A binder for this site on the DUF4352 domain-containing protein from Chryseobacterium has a mixed surface to satisfy. Aliphatic and aromatic side chains lie among polar and charged ones on the strands, and the loops add acids and tyrosines. The problem is to cover the hydrophobic patches without burying polar groups that have no partner.

Target sequence: MKNILLAISLIGILSSCKDNDTDSPTLPQATQTGANTGGAIVNGKIWVSKTEQSTVAALGNNTTYELVNNEYSLKIHLRNADNPSGNTIQILLVSHQDFGIGDYPLSENDQGLYYNSSKIYSTNHENMGTLTITKFDKANQIISGTFSFKAQYYYDGDTVTITDGRFDRKYQ

Starting nanobody (VHH): QLQLVESGGGLVQAGGSMRLSCAASGSIIRYALGWHRQAPGKQRELVAAIPVEVTKYDDSVKGRFTISRDNTKNTVYLQMNSLKVEDTAVYYCARRLISRPDYDYWGQGTQVTVSS

In silico complex, binder last:
């Protein structure tokens, strides 16, 4: 019996559920509710976005969707400040046409990025990927989707491979 | 057709401060932006760059100059403190795609003159 039922409710801190990986991160579910979650497999290791406090116009920690001078811009921003090798996964798209549900190639112009304070890995003509938008709810300002890409640090040619990417964000 | 317009230059005494602005006519989210300068008789040199939230500075300006960006205003700033006569130059804003090493659009430049 899963004494969780009740237990479920009961001993969540000690016997709740079979969770023997308390120190191991898990990928968030690919929800579409604006949960402000995200994550991916980065070079075979789980990478999970953490909630960041937002400040007005500060440093761009927000996911954003804007129209300025007939150009739509979309930034998907996922951050984990505790990961020194790569604290940010970011996807940047600009188009004269509005975005919606669908697949968007990532390459030299529309980019997937993985970076920290010293190295920026970006997609390019030789290292590419895809963003798939699975929900874009403008009334509630929710954007959700999946992604994968390979990105390169220009100066030494080192690459990073990002797979099983997912996000469910409220945007500004 | 992207436009980059620099402003904020002028005459300032050594030890003083000045803030340059570079306003873009379109989104800058996928670009690295940089400030370059060219002093009389010298080649143009990079002063500071901000590819995303990561900054890079020329050694001669570290600790004195600060580059920042505001994507919601499509603007990049250069705050220059403790100015020296050697900082006298025309300052140019330039952009490149983050995936490329070369700058492909340049502003018209703004003169900064530091008097002793």
């Amino acid at each position: 019996m899963k004494n969780i039922l009740l237990a479920i409710s009961l001993i969540g801190i000690l016997s709740s559920c079979k969770d023997n990986d308390t120190d191991s991160p898990t990928l968030p579910q690919a929800t579409q509710t604006g949960a402000n979650t995200g994550g991916a497999i980065v070079n075979g290791k789980i990478w999970v976005s953490k909630t960041e406090q937002s400040t007005v116009a500060a440093l761009g920690n927000n996911t954003t969707y804007e129209l300025v001078n007939n150009e739509y811009s979309l930034k998907i921003h996922l951050r984990n400040a505790d990961n020194p090798s790569g604290n940010t996964i970011q996807i940047l798209l600009v188009s004269h046409q509005d975005f919606g549900i669908g697949d968007y190639p990532l390459s030299e112009n529309d980019q997937g990025l993985y970076y920290n304070s010293s190295k920026i890995y970006s997609t390019n003509h030789e290292n590419m990927g895809t963003l798939t938008i699975t929900k874009f709810d403008k009334a509630n300002q929710i954007i959700s989707g999946t992604f994968s890409f390979k990105a390169q640090y220009y100066y030494d040619g080192d690459t990073v491979t990002i797979t099983d990417g997912r996000f469910d964000r409220k945007y500004q | 057709q992207l436009q980059l317009v620099e402003s904020g230059g002028g005459l300032v005494q050594a030890g003083g401060s000045m803030r340059l602005s570079c306003a873009a006519s379109g989104s800058i989210i996928r670009y690295a932006l940089g400030w370059h300068r060219q002093a009389p008789g010298k080649q143009r040199e990079l002063v500071a760059a901000i590819p995303v939230e990561v900054t890079k500075y020329d050694d001669s300006v570290k600790g004195r100059f600060t580059i920042s960006r505001d994507n919601t205003k499509n603007t990049v700033y250069l705050q220059m403190n403790s100015l020296k006569v050697e900082d006298t130059a025309v300052y140019y804003c330039a952009r490149r795609l983050i995936s490329r090493p070369d700058y492909d659009y340049w502003g018209q430049g703004t003169q900064v003159t530091v008097s002793s």

All structures and binding outcomes here are predictions, with no experimental measurements behind them. Residues are numbered sequentially along each chain, not by an antibody scheme, and every substitution is in the binder.

The first step combines E53W in CDR2 with S99N and P101I in CDR3. Binder E53 grazes target Y115, S99 grazes target Q111 and S122, and P101 rests on target Y154. Predicted binding strength seems about level with the starting design, which remains the working design. The pose shifts: W53 lies against target T88, Y115 and I120, while N99 and the I101 backbone hydrogen-bond to target S122 and Y155, respectively. Contacts lost in CDR1 may offset these gains.

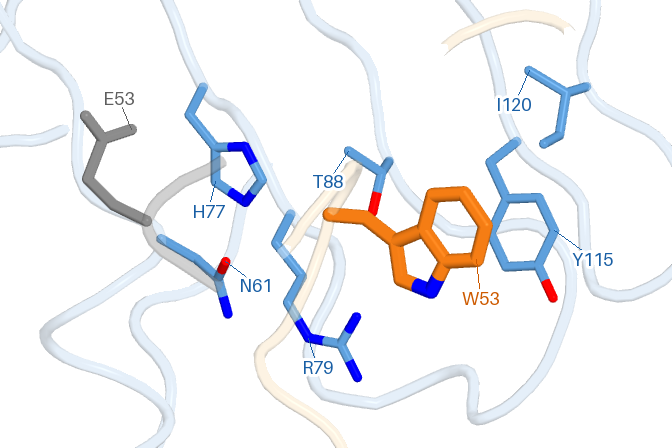
E53W near target H77, Y115 and I120, with the old binder laid onto the new pose, the old side chain gray, the new one orange and target residues blue. Dashes in these pictures mark polar contacts in a single prediction; some don't hold up in repeat predictions, and the text doesn't count them.

R100P replaces a CDR3 arginine that forms a salt bridge with target E108. Bottom line on R100P: far poorer predicted binding, and it is dropped. No reliable pose emerges. Proline restricts the backbone and may distort the loop.

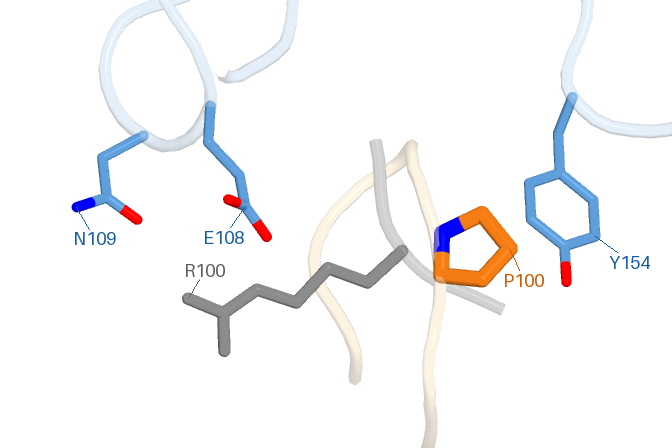
R100P laid onto the earlier design's pose, near target E108, N109 and Y154.

Next come I29S and R30F in CDR1, together with E53I. Binder I29 and R30 share target L92 and V94, R30 pairs with target D110, and E53 makes little contact. If tested, this variant should come out about level with the working design, which stays. In a shifted pose, F30 covers target S73, L74, K75, L92 and V94, perhaps making up for the packing that S29 gives up, and I53 meets target I120.

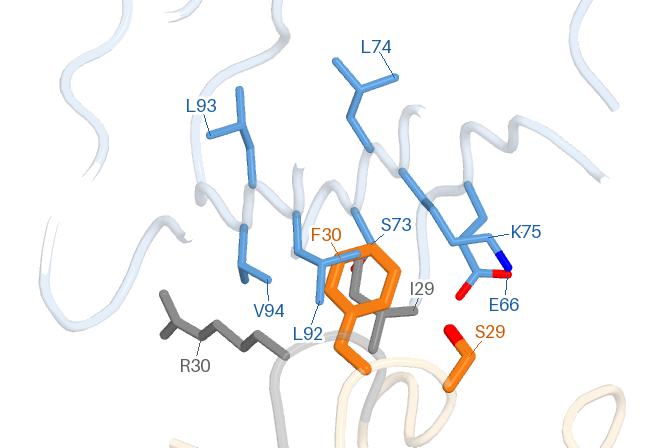
R30F and I29S beside target E66, S73, L92 and V94.

R30Y alone replaces the arginine that lies on target L92, V94 and N109 and pairs with target D110. For this variant, predicted binding deteriorates sharply, so arginine stays. The complex is too uncertain for contacts to explain why tyrosine fares so differently from phenylalanine, which came with a smaller neighbor.

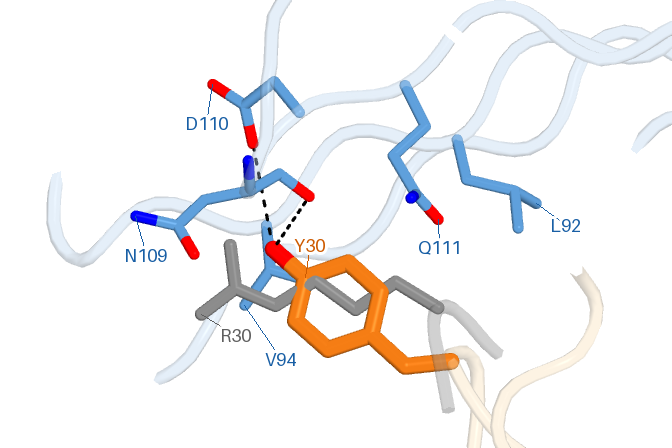
R30Y with target L92, V94 and D110.

R100S again changes the CDR3 partner of target E108. Upon this substitution, the complex is predicted to form more readily, and S100 joins the working design. Serine has no lasting target contact, but binder E53 gains a salt bridge to target K75 and V54 reaches target Y115, while I29 leaves target V94. Releasing the arginine may let CDR2 settle better. The proline result thus probably reflects backbone restriction more than lost charge.

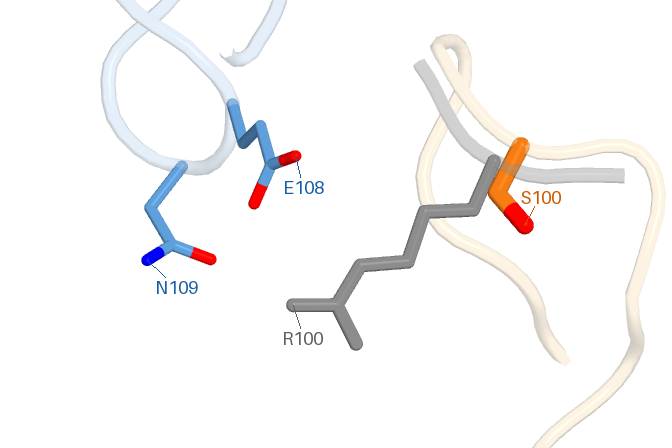
R100S near target E108 and N109.

Binder I29 now sits against target S73 and L92. Consider I29Y, which tends to worsen modelled binding and is not kept. Tyrosine retains both contacts, adds target V94 and hydrogen-bonds to target T64, so the contacts alone do not explain the loss.

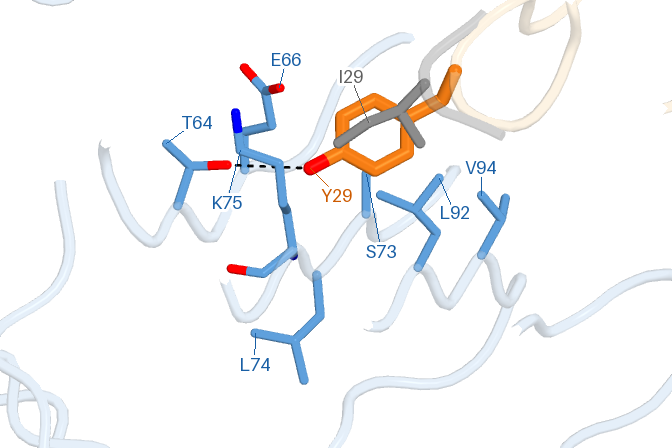
I29Y among target T64, S73, L92 and V94.

S27I alters a CDR1 serine that touches target V94 and makes a backbone hydrogen bond to target E71. Computed binding strength seems roughly level with the working design, so serine stays. Isoleucine nestles against target V68, E71, S73 and V94, and hydrogen bonds appear elsewhere. These gains may just balance the lost bond.

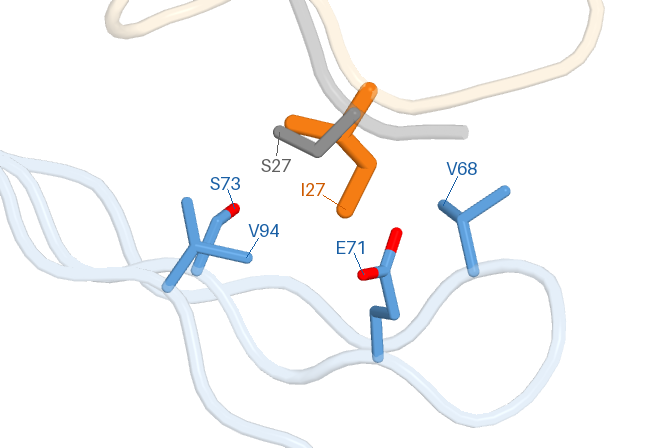
S27I beside target V68, E71, S73 and V94.

The next step joins V52T and V54W in CDR2 with S99D. Both valines touch target Y115, V54 also meets target S117 and I120, and S99 skims several residues, including target E108. Bottom line on this trio: much poorer expected binding, and none is kept. There is no dependable pose. Tryptophan's bulk or an aspartate near an acid could be responsible, but the effects cannot be separated.

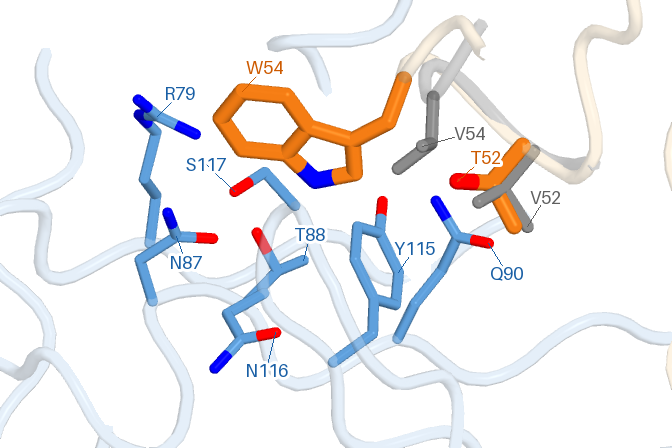
V54W and V52T with target Q90, Y115 and S117.

R30Q removes the charge from a residue that pairs with target D110, lies along target L92, V94 and N109, and bonds through its backbone to target Q111. If tested, it is expected to come out ahead of the working design, and it is carried forward. Glutamine keeps only the V94 contact and the backbone bond. The salt bridge may not have repaid the cost of stripping water from its charges.

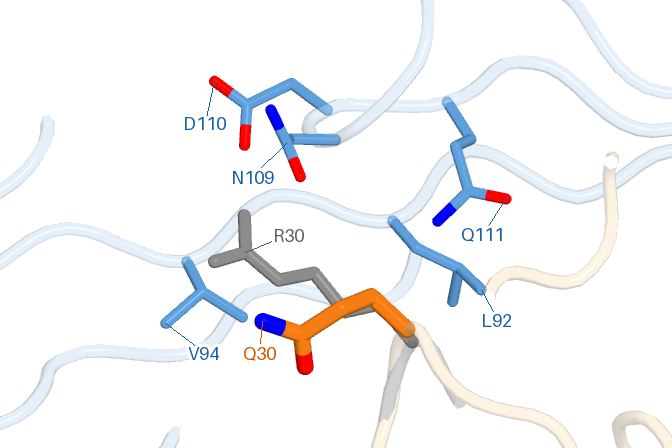
R30Q near target V94, D110 and Q111.

P101D replaces the proline resting on target Y154 and Y155. For this variant, binding is predicted to deteriorate, so proline stays. Aspartate touches both tyrosines and hydrogen-bonds to Y155, but a charge probably suits aromatic rings less well than a rigid, nonpolar ring does.

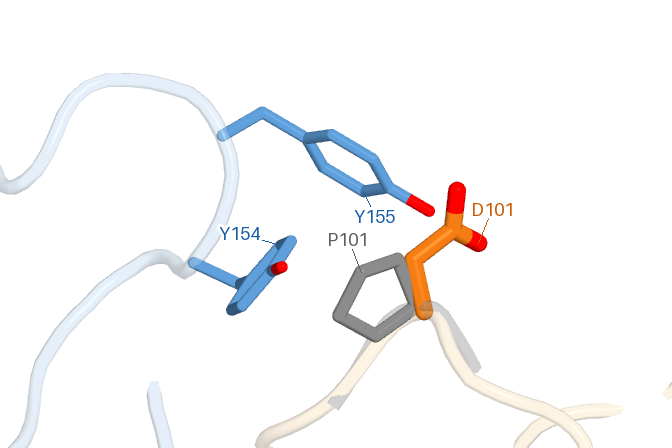
P101D against target Y154 and Y155.

Q30R then comes with P51V and K56T in CDR2. Binder Q30 contacts target V94 and Q111, P51 lies on target I120, and K56 brushes target S117 and S118. Upon these substitutions, the modelled complex forms more readily, and all three enter the working design. R30 touches target V94 and hydrogen-bonds to its backbone, V51 stays on target I120, and T56 has no persistent contact. Binder I29 trades target L92 for V68, and framework T72 gains a backbone bond to target N69. CDR2 may be reseating the binder, though no single substitution can take the credit.

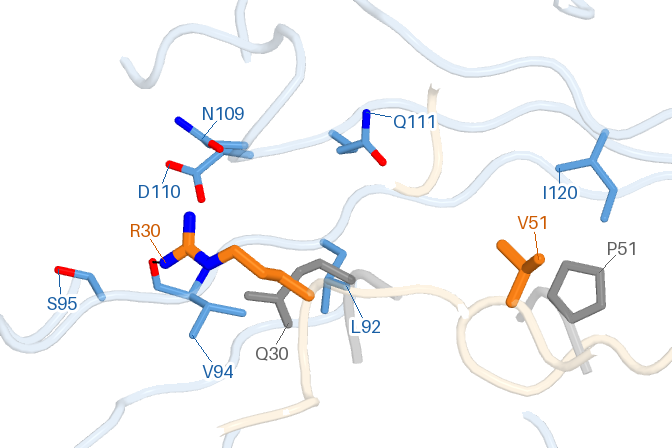
Q30R and P51V with target V94, Q111 and I120.

E53I is next, alongside R96A and P101A in CDR3. By now binder E53 touches target N61, pairs with target K75 and hydrogen-bonds to target H77, Q90 and Y115. Binder R96 grazes target Y155, and P101 lies on target Y154 and Y155. Consider this set, which tends to worsen predicted binding greatly and is discarded. I53 touches only target H77, A96 has no stable contact, and A101 still reaches both tyrosines. Loss of the glutamate's polar network is a plausible cause, though this step does not isolate it.

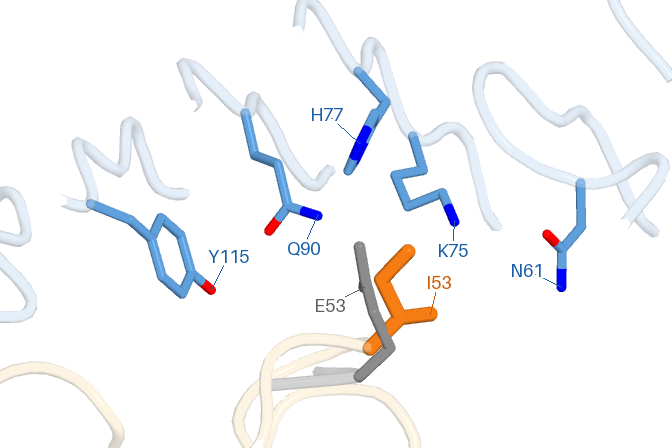
E53I among target K75, H77, Q90 and Y115.

L97R changes a CDR3 leucine that only just reaches target E108. Predicted binding strength seems about level with the working design, which keeps leucine. Arginine forms a salt bridge with target E108 and a hydrogen bond to target N109, but competition from water may leave little net gain.

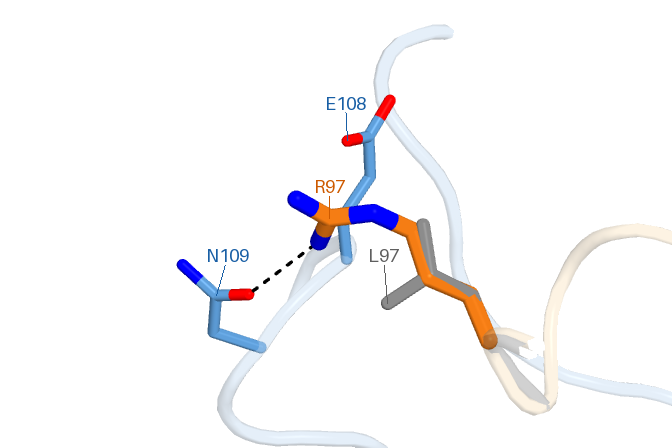
L97R beside target E108 and N109.

I29P replaces the isoleucine now lying on target V68, S73 and V94. Bottom line on I29P: poorer computed binding, so it is set aside. Proline merely skims target S73 and L92, and binder E53 loses its links to target K75 and Q90. A change in CDR1 apparently disturbs CDR2 as well.

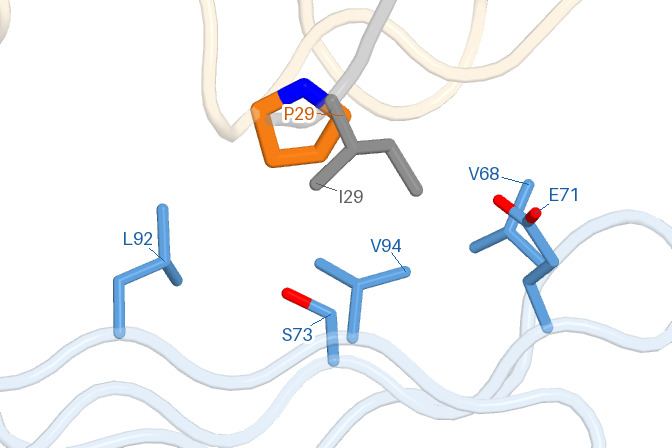
I29P near target V68, S73, L92 and V94.

E53L changes only the glutamate held by target K75, H77, Q90 and Y115. If tested, it is expected to come out far behind the working design, and glutamate stays. Leucine touches just target G60 and N61, and binder P101 slips off target Y155. A hydrocarbon cannot replace the carboxylate's bonds. The early combinations probably tolerate tryptophan or isoleucine here because that network is absent from the starting design.

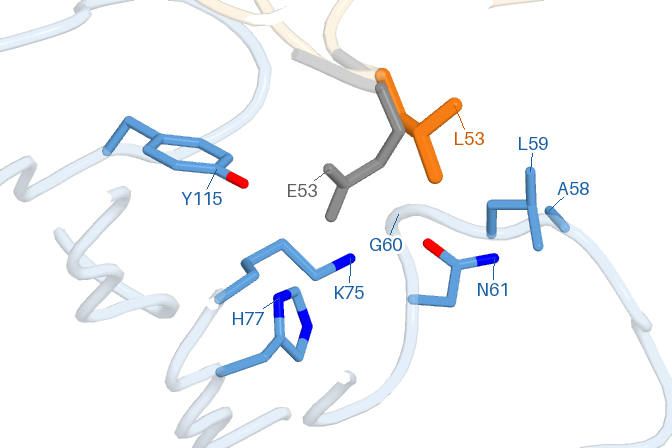
E53L with target G60, N61, K75, H77 and Y115.

I29Y returns in the current background, where isoleucine contacts target V68, S73 and V94. For this variant, modelled binding deteriorates, and isoleucine stays. Tyrosine lies on target S73, L92 and V94, but binder R30 loses its bond to the target backbone and E53 parts from target K75 and Q90. The larger ring may nudge the binder out of position.

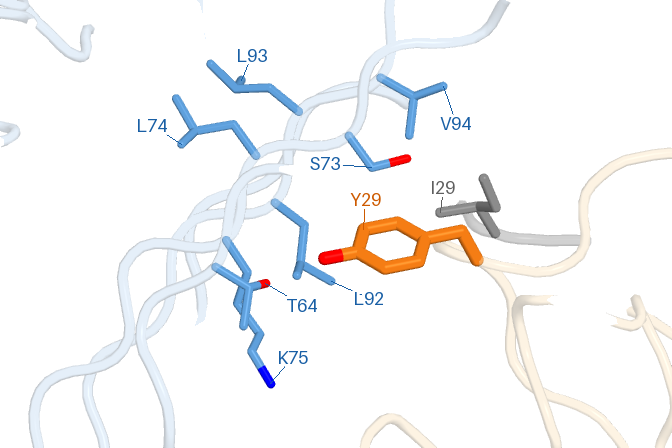
I29Y beside target S73, K75, L92 and V94.

The best design overall carries P51V, K56T and R100S, with position 30 back at arginine. It is predicted to bind far better than the start, through a confidently modelled interface.

Final sequence: QLQLVESGGGLVQAGGSMRLSCAASGSIIRYALGWHRQAPGKQRELVAAIVVEVTTYDDSVKGRFTISRDNTKNTVYLQMNSLKVEDTAVYYCARRLISSPDYDYWGQGTQVTVSS

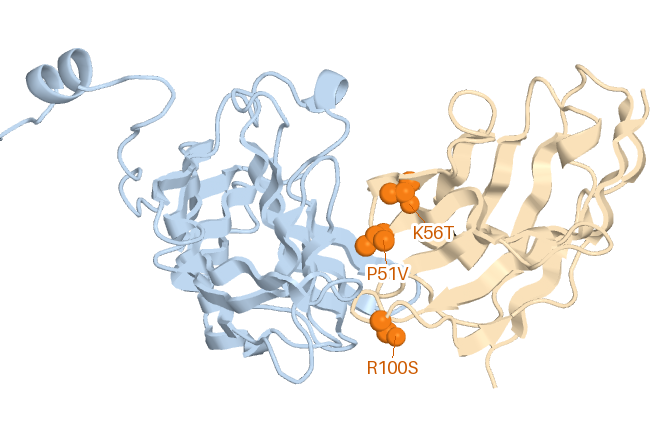
The whole final complex, with the target pale blue, the binder pale orange and side chains that differ from the start as orange spheres.

For this target, the predictions favor a glutamate at binder position 53, placed to meet target K75, H77, Q90 and Y115. Around it, valines at 51, 52 and 54 cover target Q90, Y115 and I120. In CDR1 they favor isoleucine at 29 against target V68, S73 and V94, and a flexible polar residue at 30, arginine or glutamine depending on background. In CDR3, small serine suits position 100, and proline at 101 suits target Y154 and Y155.

The predictions disfavor aliphatic replacements at binder position 53 once its network has formed, tyrosine at 29 or 30, proline at 29 or 100, and aspartate at 101. Salt bridges to target E108 or D110 bring no evident predicted advantage, and extra contacts alone are a poor guide to a better design.